Side-chain changes in a minibinder designed against archease

The target was archease, an archaeal protein that assists RNA ligation, and the binder was a 73-residue miniprotein.

Target sequence: MIMEMYEYFDVTADVGIIARGISIDELFVNSARAVFNVMANLDKIKPVKEVSFEISSNSIEELILDYLTYLLALKDIHGMLFSEFEVGIDDNNFKLRGIARGDEIKEEHEIKTEVKAITYHLMEIKKNKLWEVKFVVDV

Starting binder sequence: MEYIQLLVFKGKIYDLRKDKESRKRIIKEFESEPGAKLKYYAIFPDGSAREIDIINKNGHYEVKVKYISEEEI

Structure prediction before any mutation:
Amino acid sequence: MIMEMYEYFDVTADVGIIARGISIDELFVNSARAVFNVMANLDKIKPVKEVSFEISSNSIEELILDYLTYLLALKDIHGMLFSEFEVGIDDNNFKLRGIARGDEIKEEHEIKTEVKAITYHLMEIKKNKLWEVKFVVDV
Amino acid sequence: MEYIQLLVFKGKIYDLRKDKESRKRIIKEFESEPGAKLKYYAIFPDGSAREIDIINKNGHYEVKVKYISEEEI
């Protein structure tokens, strides 16, 4: 049985996401991949430009929300879509060092739907067999 | 109310959706200036917003995100 690292669920007018990871770092990366895959064909976005950054938050749930929200801002600040993500997370201090790689938005990316916001209501990170987070994006 | 995206740089406000030429110039200037600060706002039709403060630390960016409810506006 193959478990998907992210999947979608139906929400009226919006898109629901479940993302998973073997580690907390991979959970963040796969959440980012899921968000950008809503907007375009992730496989078509060449990782030829990069942005690096550091984010500090007050909890792990706030940190993932801040991370995804900032990536959406970067999309519009730089006019880019991202397809490759690296994160290093200090769980004790809720700090994230990140790199996002992608390209200027092009028709070859197969644009689908714009994601405008990450909905932070009831966002919770859990670990059973894998780390998992469930959230909704506003489109 | 419309969805609005703004950059604030050196005390000036730029509308990202209406002023695409200024966007590239502002970003290039921000990226070339160590210690420079940039603010981004996304303002949604319900009056809520996201505020992002970015500091250029010699090509590495320190980021703070704030969530503004319609009740705070």

The target site comprised a helical face running from Leu65 to His78, a strand from Val51 to Ser56, and a segment around Glu114, Lys116 and Ala117. All structures and binding outcomes here were computed, not measured. Each step altered the working design, the best binder up to that point, and was compared with it.

Step 1. L16H changed a binder loop leucine that grazed target Asp76 and Ile77. The modelled interface deteriorated sharply. His16 lay against both residues and hydrogen-bonded to the Asp76 backbone, but binder Leu7 and Arg23 lost contacts with target Ile77. The new bond probably did not repay that disturbance, and Leu16 was retained.

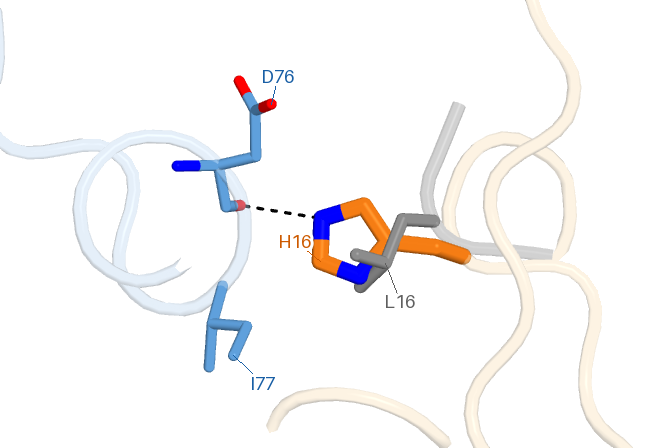
L16H beside target Asp76 and Ile77, with the old side chain in gray, the new one in orange and target residues in blue. In every panel, a dashed line is a polar contact in that particular model; some don't hold up in repeat predictions, and the text doesn't count them.

Step 2. H60W enlarged a residue in binder strand 5 that rested on target Phe53 and Glu54. The change was predicted to be neutral. Tryptophan covered target Ser52, Phe53 and Arg97, suggesting that this position had room for a larger ring but gained little from it. His60 stayed.

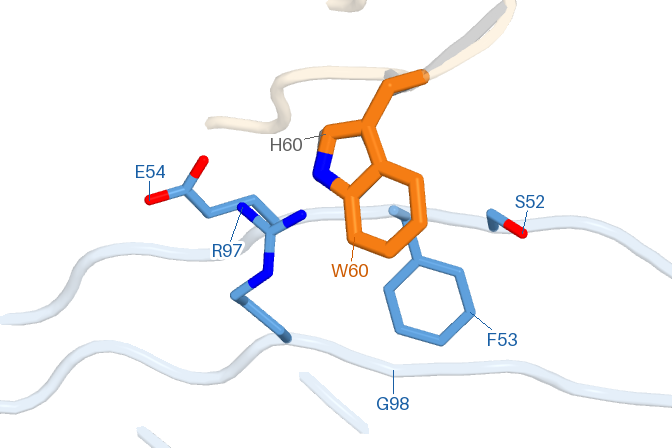
H60W with target Ser52, Phe53, Glu54 and Arg97.

Step 3. R50G removed a side chain in binder strand 4 that lay against target Thr69. This was predicted to be strongly deleterious and was rejected. Glycine made no stable target contact, and binder Arg23 lost its hydrogen bonds to the backbone of target Ile77 and His78. Besides giving up packing, glycine may have loosened the strand.

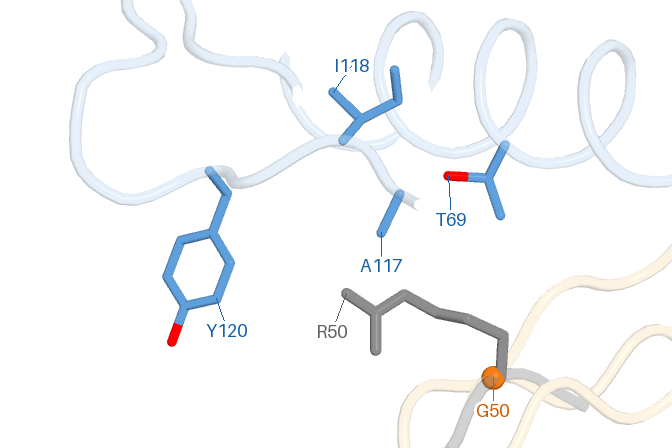
R50G with target Thr69, Ala117, Ile118 and Tyr120.

Step 4. I54M replaced an isoleucine in binder strand 4 that touched target Tyr70. The modelled interface improved, and the variant became the working design. Met54 kept the Tyr70 contact and also reached target Ile77. Its longer, flexible side chain probably bridged these hydrophobic residues better than branched isoleucine could.

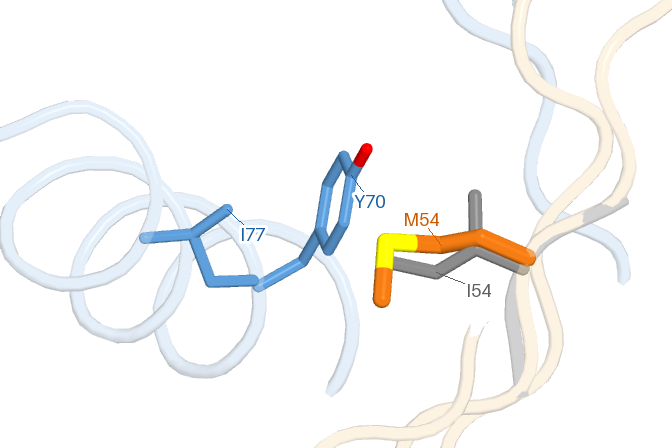
I54M with target Tyr70 and Ile77.

Step 5. L7D was paired with Y67K. Binder Leu7, in strand 1, contacted target Ile77, while Tyr67, in strand 5, rested on target Leu65 and hydrogen-bonded to Asp66. The pair was predicted to be highly deleterious and was discarded. No reliable binding arrangement emerged, so new contacts could not be assigned. Placing charges against hydrophobic surface was a plausible cause, though neither change was tested alone.

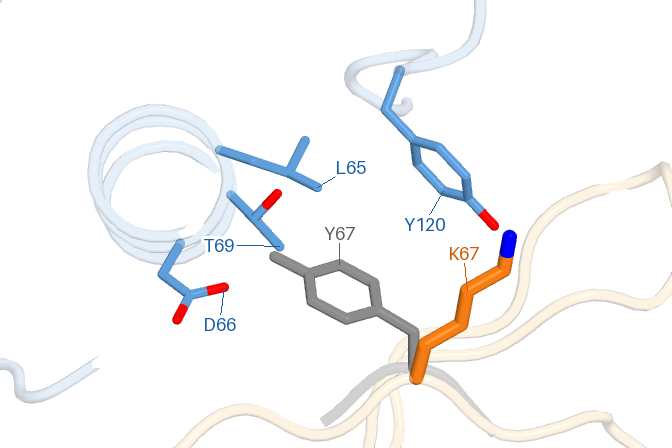
Y67K, overlaid on the earlier design's pose, with target Leu65, Asp66, Thr69 and Tyr120.

Step 6. F44Q and R50H changed binder Phe44, which lay on target Lys116 and Ala117 from strand 3, and Arg50, which touched target Thr69. A large deterioration of the modelled interface followed, and neither was kept. His50 still met Thr69, but Gln44 only brushed its partners, and binder Met1 lost contact with target Lys116. Losing the aromatic ring may have weakened this edge, although R50H could also have contributed.

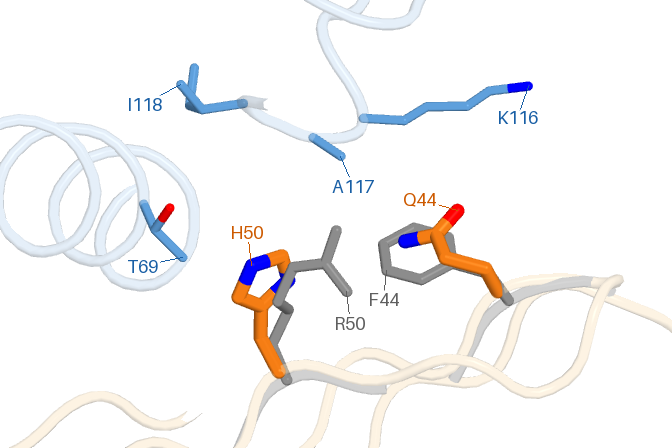
R50H and F44Q with target Thr69, Lys116, Ala117 and Ile118.

Step 7. I27E and M54N altered binder Ile27, in helix 1, and Met54. Both contacted target Ile77, and Met54 also touched Tyr70. Together they were predicted to be severely deleterious and were dropped. The binder could not be placed with confidence. Polar groups probably suited this hydrophobic patch poorly, but their separate effects were unknown.

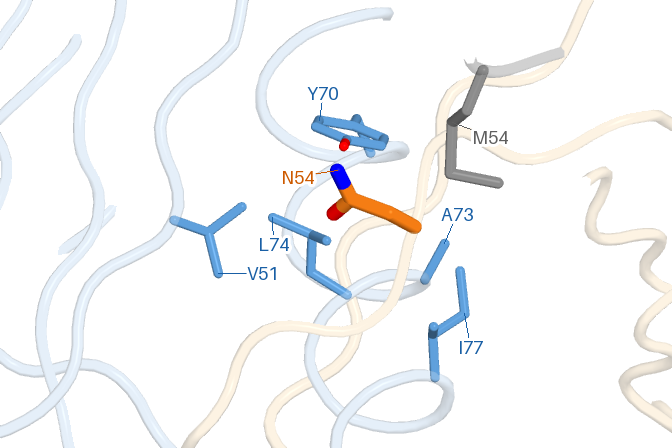
M54N, overlaid on the earlier design's pose, with target Tyr70, Ala73, Leu74 and Ile77.

Step 8. H60D was combined with E62R in binder strand 5. His60 hydrogen-bonded to target Ser52 and lay along Ser52, Phe53 and Glu54, while binder Glu62 sat near the like-charged target Glu54. The modelled interface deteriorated greatly, leaving the working design unchanged. Asp60 kept the Ser52 bond and formed a salt bridge with target Arg97, and Arg62 formed another with Glu54. Such pairings, if exposed to water, may have been worth less than the packing lost at position 60.

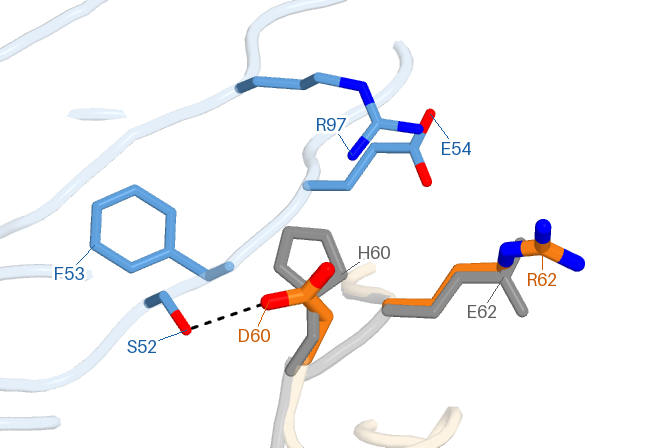
H60D and E62R with target Ser52, Phe53, Glu54 and Arg97.

Step 9. M1R and V65R introduced arginines at binder Met1, which touched target Lys116 and bonded to it through the backbone, and Val65, which met target Asp66 and Thr69 from strand 5. The predicted effect was strongly deleterious, and both were rejected. No dependable model of the complex resulted. Crowding against the target helix or repulsion from Lys116 could have been responsible.

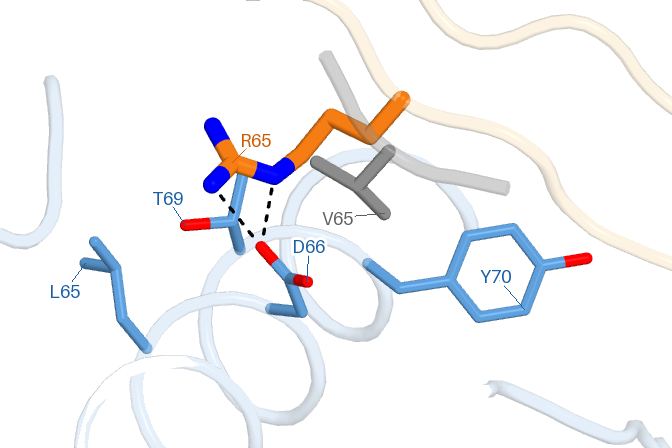
V65R with target Leu65, Asp66, Thr69 and Tyr70.

Step 10. E31M and I52L changed binder Glu31, which skimmed target His78 from helix 1, and Ile52, which contacted target Tyr70 from strand 4. The modelled interface deteriorated markedly, so neither was adopted. Met31 found no steady partner, Leu52 still touched Tyr70, and contacts along binder strand 5 shifted. These differences did not readily explain so large a loss.

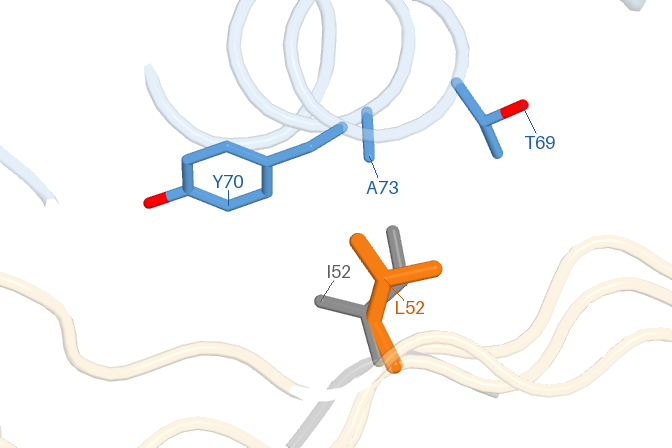
I52L with target Thr69, Tyr70 and Ala73.

Step 11. L16I accompanied Y40K. Binder Leu16 touched target Asp76, and Tyr40, in strand 3, covered target Ala73 and Ile77. The combination was predicted to be very deleterious and was set aside. Ile16 kept its contact, while Lys40 formed a salt bridge with Asp76 and still touched Ile77 but left Ala73. Lysine was probably a poor substitute for a ring on this hydrophobic surface, though its effect was not isolated.

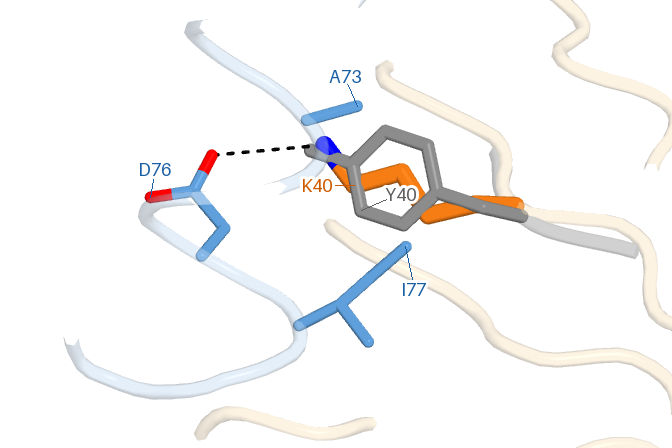
Y40K with target Ala73, Asp76 and Ile77.

Step 12. A42K and H60V changed binder Ala42, a strand 3 residue without a stable target contact, and His60, which lay along target Ser52, Phe53 and Glu54 and bonded to Ser52. The pair was predicted to be beneficial, and both entered the working design. Lys42 reached a hydrogen bond with the target Lys116 backbone. Val60, a good strand former, gave up the Ser52 bond but stayed against Ser52 and Phe53. Either change, or both, could have produced the gain.

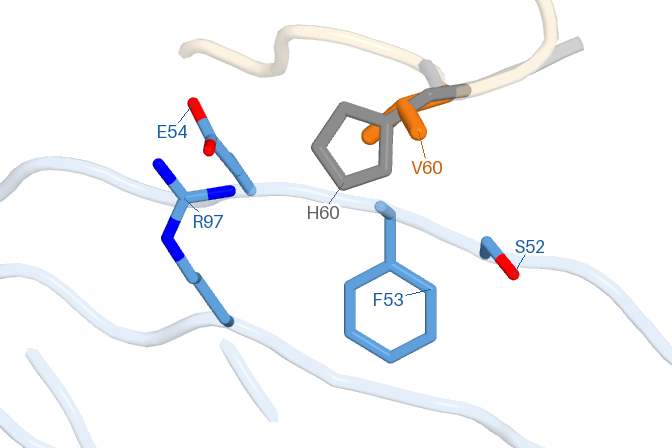
H60V with target Ser52, Phe53, Glu54 and Arg97.

Step 13. I27V shortened the binder helix residue that touched target Ile77. The modelled interface was essentially as good as before. Valine preserved the contact, suggesting that a slightly smaller hydrophobic side chain sufficed. The working design kept Ile27.

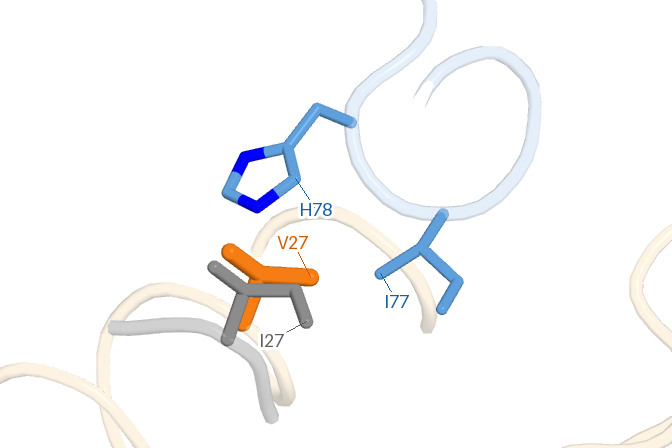
I27V with target Ile77 and His78.

Step 14. Q5L and E62L placed leucines at binder Gln5, which touched and hydrogen-bonded to target Asp76 from strand 1, and Glu62, which lay near target Glu54. They were predicted to be deleterious and were not retained. Each leucine rested against the neighbouring acid, and binder Tyr40 gained a hydrogen bond to Asp76 as position 5 lost one. Nonpolar side chains may have been poor partners for these carboxylates.

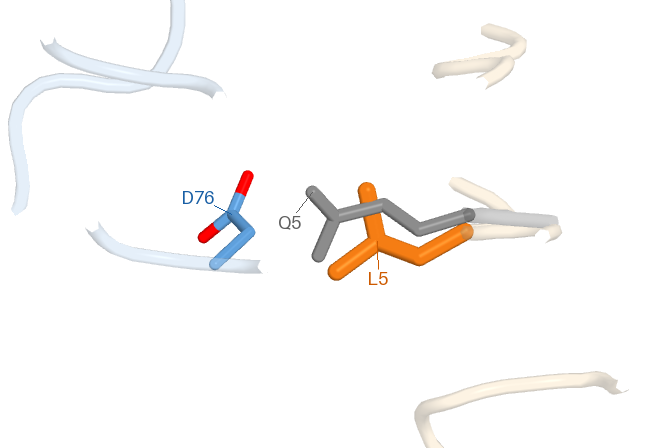
Q5L with target Asp76.

Step 15. Q5H and V60K changed binder Gln5, bonded to target Asp76, and Val60, which lay on target Ser52 and Phe53. The modelled interface deteriorated steeply, and both were discarded. His5 touched Asp76 without a hydrogen bond. Lys60 formed a salt bridge with target Glu54 but left Phe53 and approached the positive Arg97, while binder Tyr3 lost contact with target Glu114. Any of these differences could have contributed.

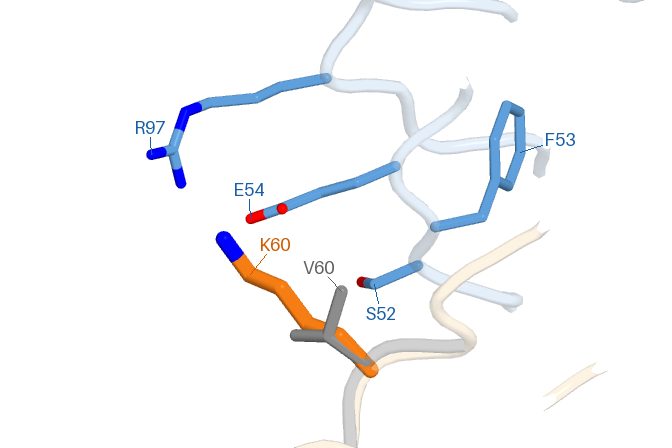
V60K with target Ser52, Phe53, Glu54 and Arg97.

Step 16. E62L was made alone, replacing the binder glutamate beside target Glu54. It was predicted to be deleterious, and Glu62 stayed. Leucine lay against Glu54 and removed the like-charge pairing, with no other contact changes. Shielding the target's carboxylate from water may have cost more than the repulsion did. This change could by itself have accounted for the loss in step 14.

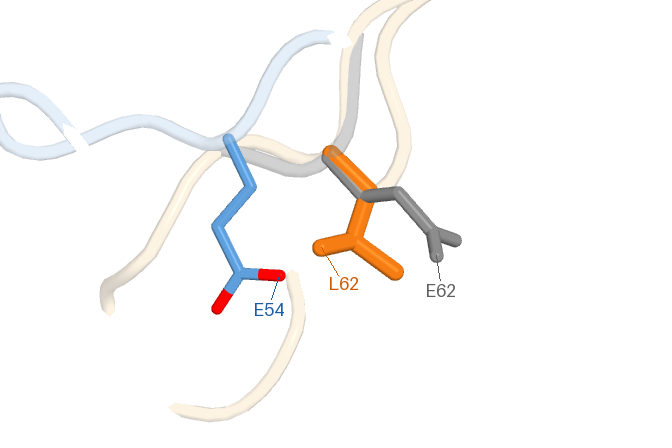
E62L with target Glu54.

Step 17. Y3I was paired with V63A. Binder Tyr3, in a loop, hydrogen-bonded to target Glu114 and lay against it and Lys116. Val63, in strand 5, touched target Ile55 and Tyr70 and shared a backbone hydrogen bond with Glu54. The modelled interface deteriorated substantially, and the pair was rejected. Ile3 retained only Lys116, while Ala63 kept the backbone bond and Tyr70 but no longer reached Ile55. The missing hydroxyl and the reduced hydrophobic filling were both plausible causes.

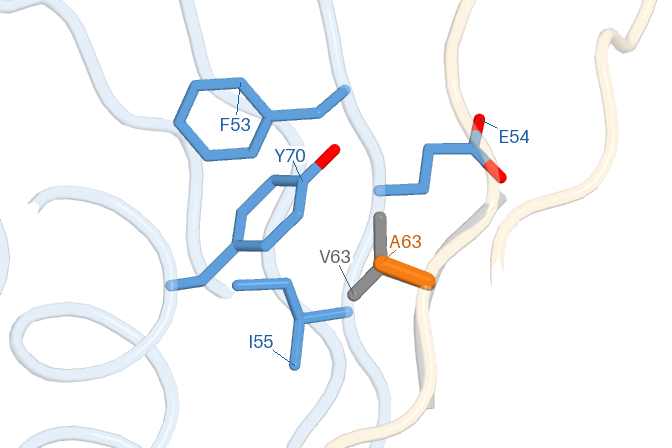
V63A with target Phe53, Glu54, Ile55 and Tyr70.

The best design overall came from step 12 and carried A42K, I54M and H60V. Its modelled interface was confidently placed and greatly improved over that of the starting binder.

Final binder sequence: MEYIQLLVFKGKIYDLRKDKESRKRIIKEFESEPGAKLKYYKIFPDGSAREIDMINKNGVYEVKVKYISEEEI

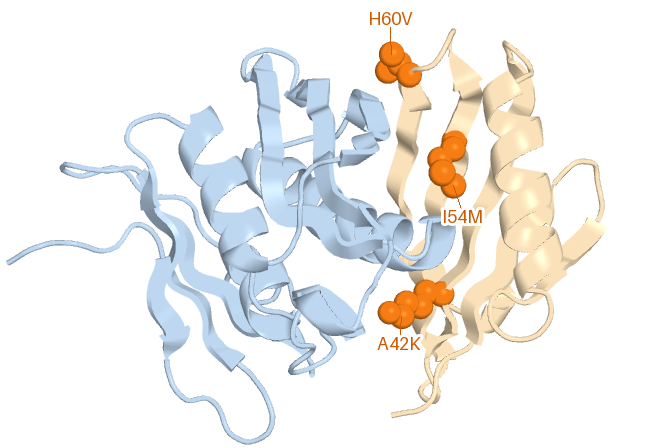
The final complex, with the target in pale blue, the binder in pale orange and side chains differing from the start as orange spheres.

The predictions favored hydrophobic coverage of target Tyr70, Ala73 and Ile77, supplied by binder Leu7, Ile27, Tyr40, Ile52 and Met54. The clearest gain came from methionine's reach at position 54, while position 27 tolerated valine. Along the target strand, binder Tyr61 and Val63 provided backbone pairing and nonpolar packing, with an uncharged residue preferred at position 60.

Around this core, the favored design placed hydrogen-bonding side chains at binder positions 3, 5, 23, 42 and 67, facing target Glu114, Asp76, the Ile77–His78 backbone, the Lys116 backbone and Asp66, respectively. It also kept binder Phe44 on target Ala117, Arg50 on Thr69 and Val65 on Asp66.

The predictions disfavored histidine at binder position 16, glycine at 50 and leucine at 62. Paired changes further suggested avoiding charged or polar replacements for hydrophobic contacts, even where they created a salt bridge.